# Nanobody variants against phenylalanine--tRNA ligase subunit alpha

The target is phenylalanine--tRNA ligase subunit alpha from Mycolicibacterium anyangense.

Target sequence: MNLTAQENSLIDQSHPAALERMDAAALKDLQGQLRRARDKNFSQLRRQGAARVEAEGARGAAQPANEKRGEKVEVFDEALARVQERLDAIAD

Starting nanobody, numbered sequentially along the chain: QVQLVESGGGLVQAGGSLRLSCAASERSFSLYTMGWFRQAPGKEREFVAAIGGYRGSTDYADSVKGRFTISRDNNKNTISLQMNSLKPEDTAVYYCAAGEEFVSLRRGRGDIHWGQGTQVTVSS

Every structure and binding outcome described here is computed rather than measured.

## CDR2 and CDR3 along the target's helices

The first replacement is R55Y in the binder's CDR2. R55 lies against the target's E71, E74 and V75, hydrogen-bonds to E74 through the backbone and forms a salt bridge with E78. Predicted affinity falls sharply, and the variant has no reliable placement on the target. A rigid, neutral ring probably suits this acidic patch less than a flexible, positive chain.

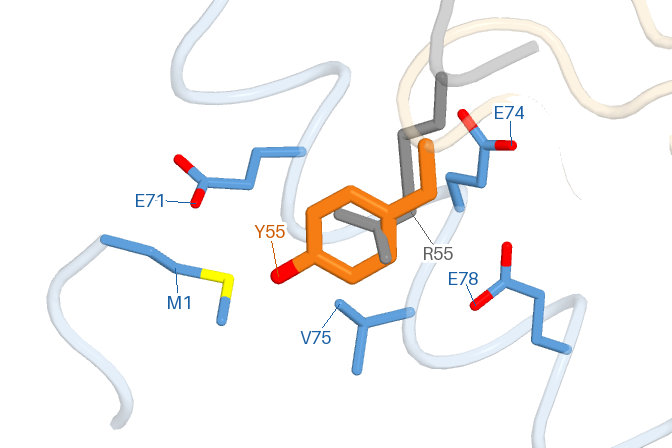
R55Y near the target's E71, E74, V75 and E78, with the old side chain gray, the new one orange and target residues blue. These views use one predicted model apiece and draw its polar contacts as dashes; only those that persist from model to model count as bonds in the text.

E101R reverses a charge in CDR3, where E101 pairs with the target's R35 but sits near the similarly charged D77. The modelled interaction gets stronger, and this variant becomes the baseline. R101 forms a salt bridge with the target's D39, though it lies near R35 and R38. Elsewhere in the binder, F102 gains contact with A81, while S57 loses its hydrogen bonds to E74 and its packing against E78. The new pairing and relief from D77 may outweigh those costs.

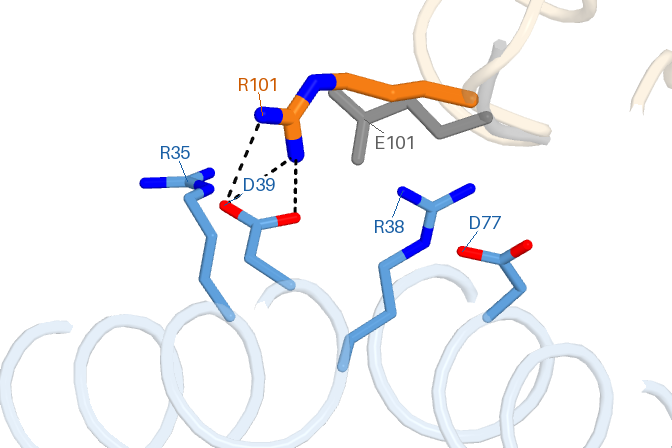
E101R among the target's R35, R38, D39 and D77.

V103L lengthens a CDR3 side chain that rests on the target's L80, A81 and Q84. The calculation strongly disfavors it. Leucine keeps only Q84, and the binder's R107 stops packing against that residue. The extra length seems to push the loop off a surface that valine fits closely.

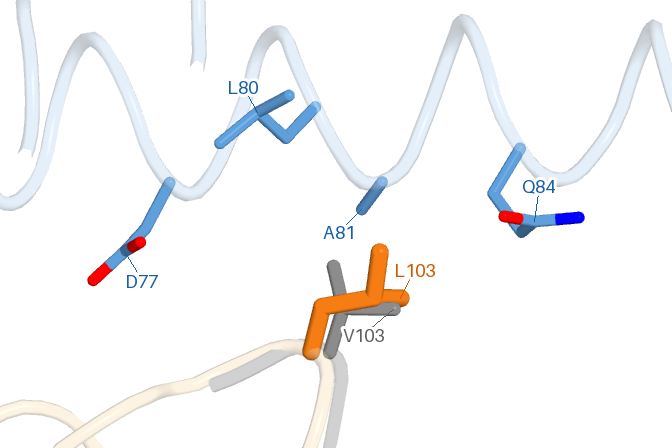
V103L beside the target's D77, L80, A81 and Q84.

The next variant combines G52S and R107D. The binder's G52 only grazes the target's E74, while R107 leans on Q84 and forms a salt bridge with D88. The result is expected to be a much weaker binder, with no dependable model of the complex. Aspartate could repel D88, but serine might also crowd CDR2, and the effects cannot be separated.

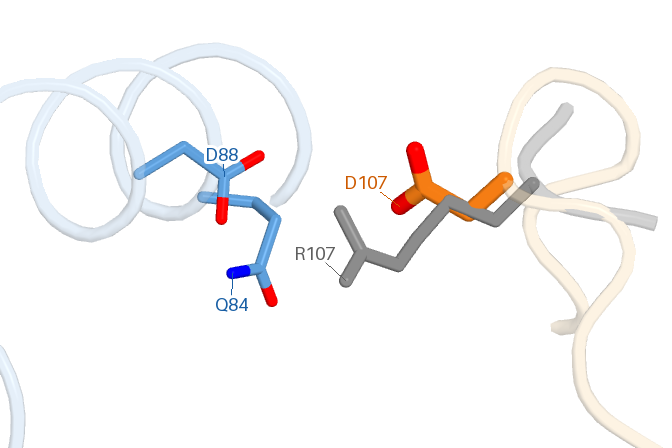
R107D near the target's Q84 and D88, with the variant laid onto the earlier design's pose.

R55K changes the binder's arginine that lies along the target's E71, E74 and V75 and pairs with E78. Predicted affinity is essentially unchanged, so the baseline keeps arginine. Lysine reproduces the packing, the backbone hydrogen bond and the salt bridge, suggesting that a long, positive side chain is what matters.

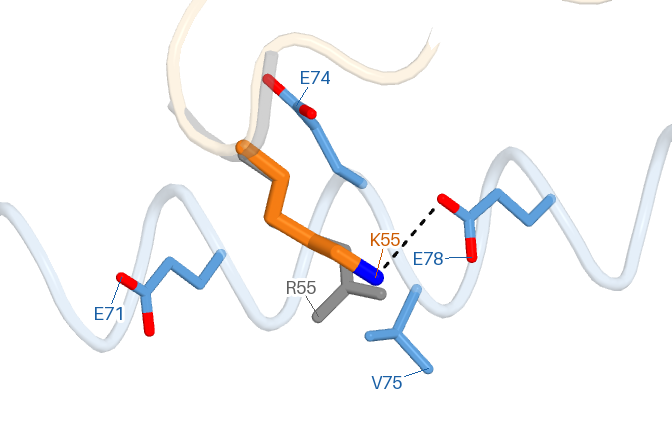
R55K with the target's E71, E74, V75 and E78.

## The middle of CDR3

F102E replaces the binder's ring that rests against the target's D77 and A81. This variant is a far poorer predicted binder. Glutamate still touches D77 but loses A81, and it puts negative charge beside negative charge. Repulsion and lost nonpolar contact are the likely causes.

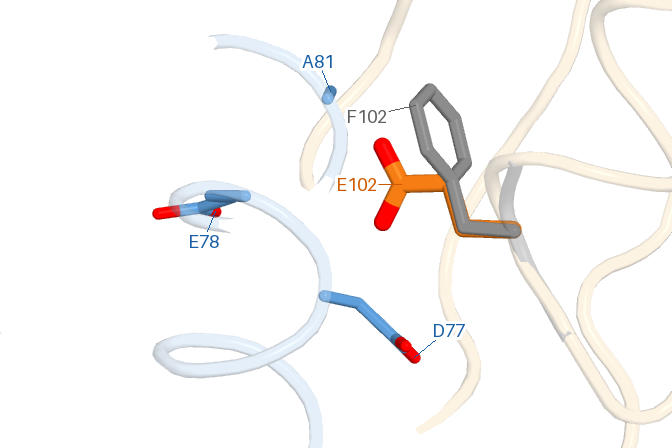
F102E next to the target's D77, E78 and A81.

F102L puts a branched aliphatic side chain in place of the same ring, against the target's D77 and A81. Predicted affinity rises, and L102 joins R101 in the baseline. Leucine keeps those contacts and adds E78. Its smaller shape may settle closer to the helix, meeting the carbon portions of the acidic side chains without bringing a charge.

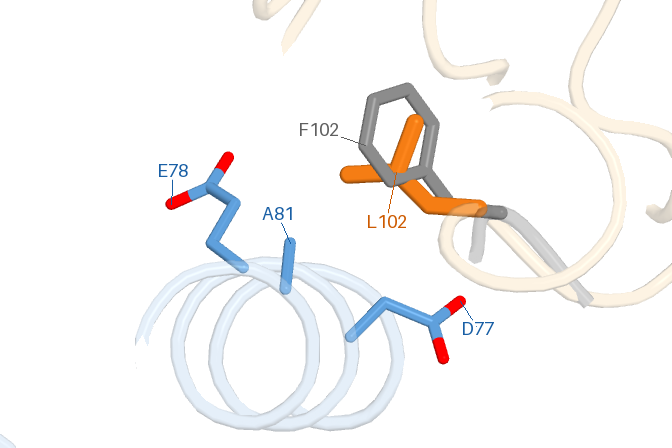
F102L against the target's D77, E78 and A81.

V103L is now tried beside L102, with the binder's valine still touching the target's L80, A81 and Q84. The modelled interaction gets much weaker, and no trustworthy arrangement emerges. A smaller neighbor apparently does not make room for leucine.

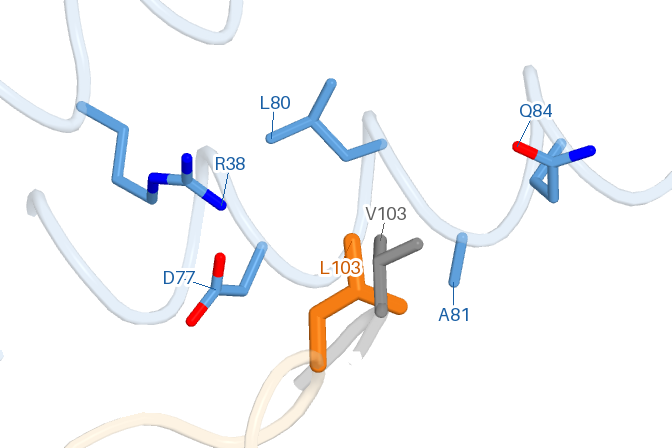
V103L with the target's R38, D77, L80, A81 and Q84.

## The three loops and their contact sites

Another variant pairs S30I with V103L. S30, in CDR1, has no persistent contact with the target, whereas V103 sits on L80, A81 and Q84. The pair is heavily disfavored by the calculation, and its position on the target is uncertain. V103L alone is enough for such a loss, so all that can be said of S30I is that it provides no rescue.

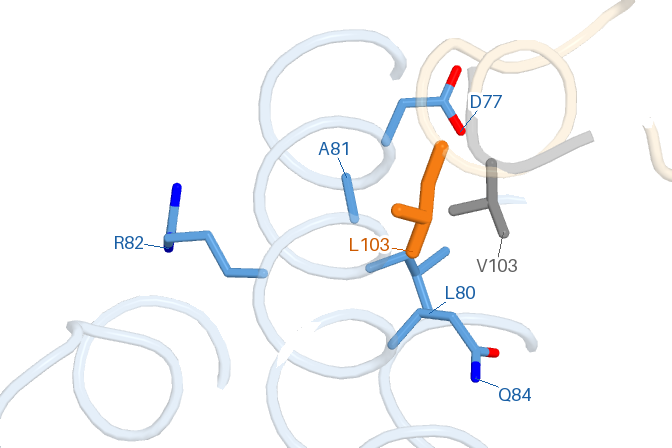
V103L near the target's L80, A81 and Q84, with the variant laid onto the earlier design's pose.

G56L adds a side chain in CDR2, where glycine just brushes the target's E74. The modelled interaction holds about level, and the baseline keeps glycine. Leucine makes equally marginal contact, so its bulk seems to be tolerated without contributing.

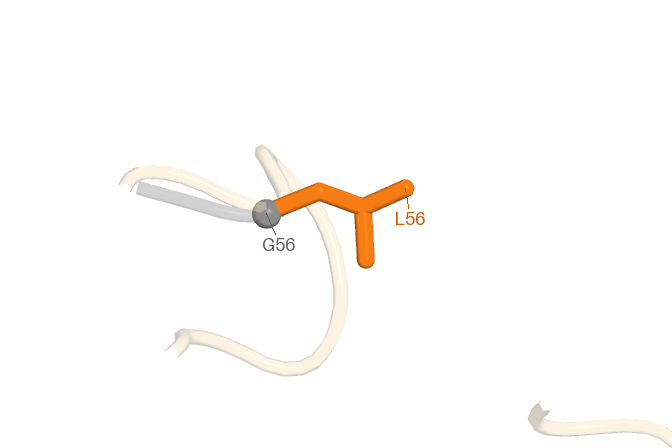
G56L, with no target residue close enough to be drawn.

L31A shortens the CDR1 leucine that nestles against the target's F42, L45 and R46. Predicted affinity falls steeply. Alanine makes no lasting contact with the target, which suggests that leucine's reach into this largely hydrophobic patch is an important anchor.

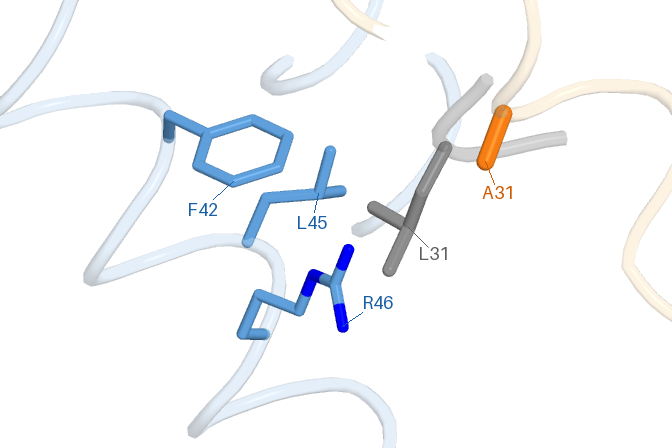
L31A facing the target's F42, L45 and R46.

R101Q and R107Q together neutralize CDR3 arginines. R101 pairs with the target's D39 while lying near R38, and R107 touches Q84 and pairs with D88. The variant is expected to be a far weaker binder and cannot be placed with confidence. Glutamine cannot form either salt bridge, a plausible cause, although each replacement's share is unknown.

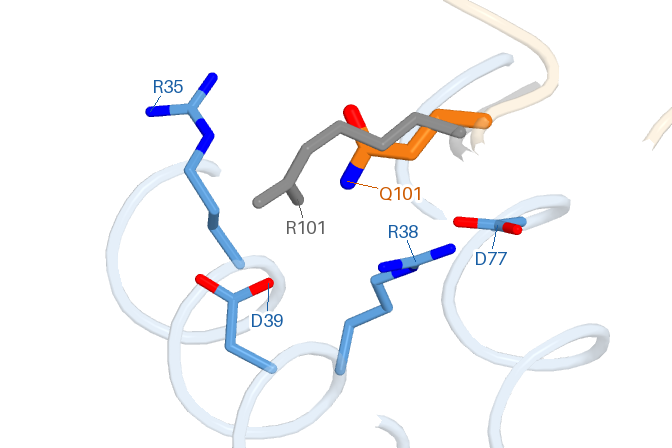
R101Q among the target's R35, R38, D39 and D77.

L102Y comes next, together with R107K. The binder's L102 contacts the target's D77, E78 and A81, and R107 contacts Q84 and D88. The modelled interaction gets much weaker, with no convincing bound structure. Tyrosine adds bulk and a hydroxyl, while lysine keeps the charge but alters reach and hydrogen bonding, so either could be responsible.

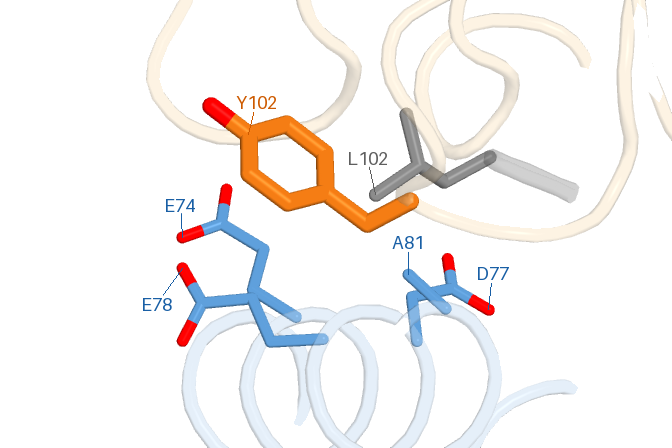
L102Y beside the target's E74, D77, E78 and A81.

R55H places histidine where the binder's arginine runs along the target's E71, E74 and V75 and pairs with E78. It is a much poorer predicted binder, without a reliable bound position. Histidine is shorter and mostly neutral at physiological pH. Taken with tyrosine and lysine, it supports the inference that this site needs both reach and positive charge.

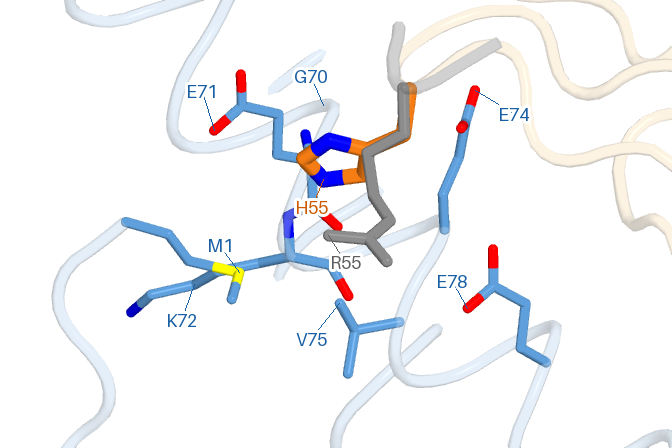
R55H near the target's E71, E74, V75 and E78, with the variant laid onto the earlier design's pose.

L102Y is then made alone, replacing the binder's leucine against the target's D77, E78 and A81. Predicted affinity falls sharply, and the placement is again uncertain. Since phenylalanine is accommodated here, tyrosine's hydroxyl may be too bulky or too costly to bury. This replacement could account for the earlier paired loss, leaving the effect of R107K unknown.

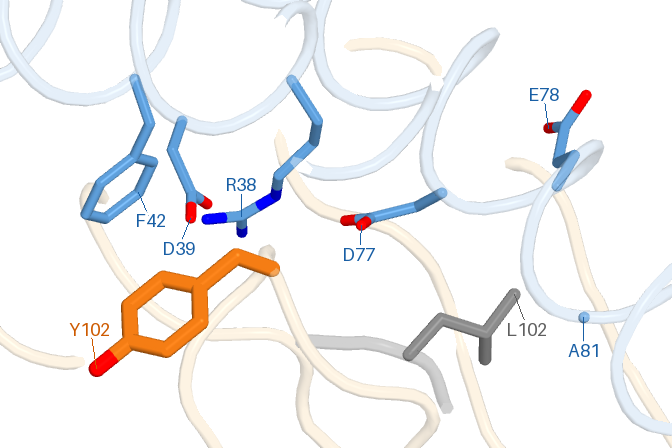
L102Y near the target's D77, E78 and A81, with the variant laid onto the earlier design's pose.

## Around CDR2 and CDR3

G56L returns, this time with G99A. The binder's G56 skims the target's E74, and G99 in CDR3 has no consistent target contact. The calculation favors this variant, and both replacements enter the baseline. L56 remains marginal and A99 still makes no steady contact, but the binder's R101 now packs against R38. Because G56L alone changes little, G99A is implicated, by itself or in combination. Alanine may restrict the loop's flexibility, though the contacts do not establish this.

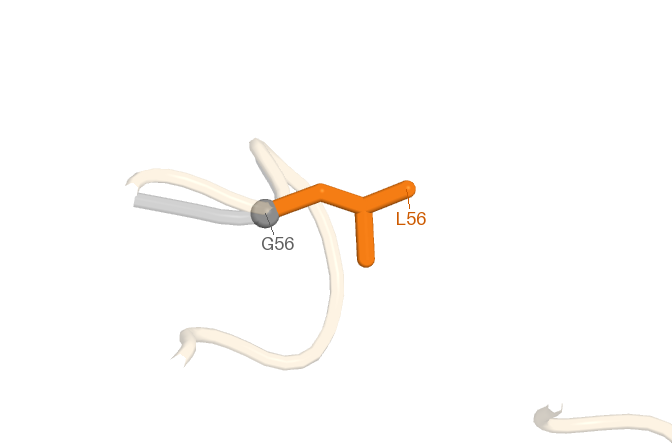
G56L, with no target residue near enough to appear.

Y54T and L56I are made together in CDR2. Y54 spans the target's L45, E67, G70, E71 and E74, with a backbone hydrogen bond to E74, while L56 hardly reaches E74. The variant is expected to be a weaker binder. T54 adds a hydrogen bond to E74 but loses L45 and E67, and I56 settles against E71 and E74. The binder's S57 gains contacts with E74 and E78, while R55 loses its hold on E71 and E74. The gains apparently fail to offset the lost ring and the changes at R55, though neither replacement can be singled out.

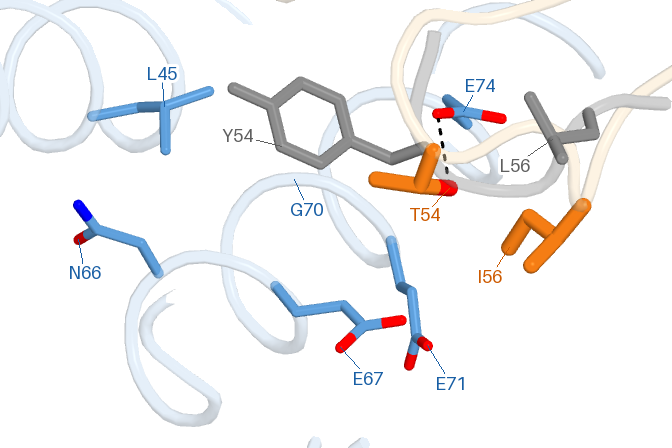
Y54T and L56I with the target's L45, E67, G70, E71 and E74.

V103F enlarges the binder's valine, which in this baseline packs against the target's Q84. The modelled interaction gets far weaker. Phenylalanine touches A81 instead of Q84. As with leucine, the larger side chain probably disturbs how CDR3 sits on the helix.

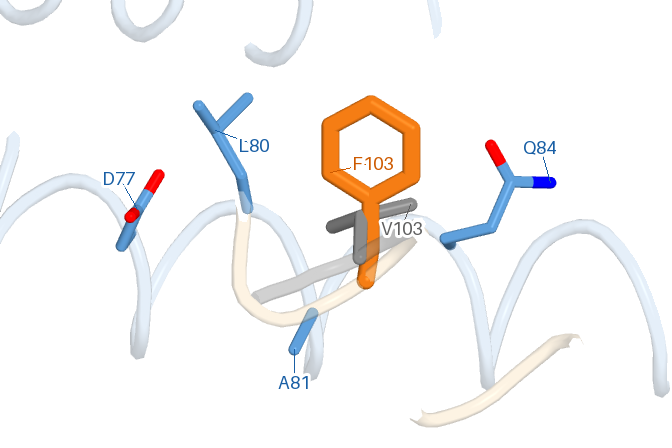
V103F beside the target's D77, L80, A81 and Q84.

## The interface as a whole

The best design carries G56L, G99A, E101R and F102L. It is a far better predicted binder than the starting nanobody, and its interface is modelled with confidence.

Final sequence: QVQLVESGGGLVQAGGSLRLSCAASERSFSLYTMGWFRQAPGKEREFVAAIGGYRLSTDYADSVKGRFTISRDNNKNTISLQMNSLKPEDTAVYYCAAAERLVSLRRGRGDIHWGQGTQVTVSS

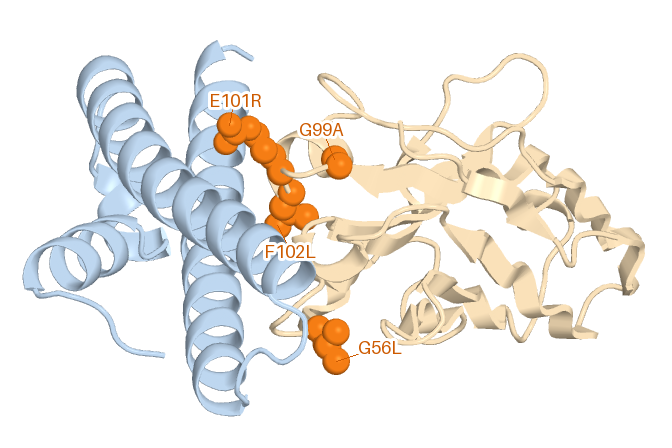
The whole final complex, with the target pale blue, the binder pale orange and side chains that differ from the start as orange spheres.

Against this target, the predictions favor positive side chains that reach its acidic residues. Binder position 55 takes arginine or lysine to meet E78, and arginine is preferred to glutamate at 101, where it meets D39. The binder's R106 and R107 pair with E85 and D88, although neither is tested alone. Charge has to match locally: the binder's E100, never varied, pairs with the target's R46, and the target's E74 is held by CDR2 backbone hydrogen bonds.

For packing, the predictions favor leucine at binder position 31 against the target's F42, L45 and R46, leucine at 102 against D77, E78 and A81, and compact valine at 103 against Q84. The broad contact of the binder's Y54 appears worth keeping, as does A99 together with L56, though that evidence comes from paired replacements.

The calculations argue against tyrosine or histidine at binder position 55, glutamate or tyrosine at 102, leucine or phenylalanine at 103, shortening L31 to alanine, and neutralizing R101 and R107 together.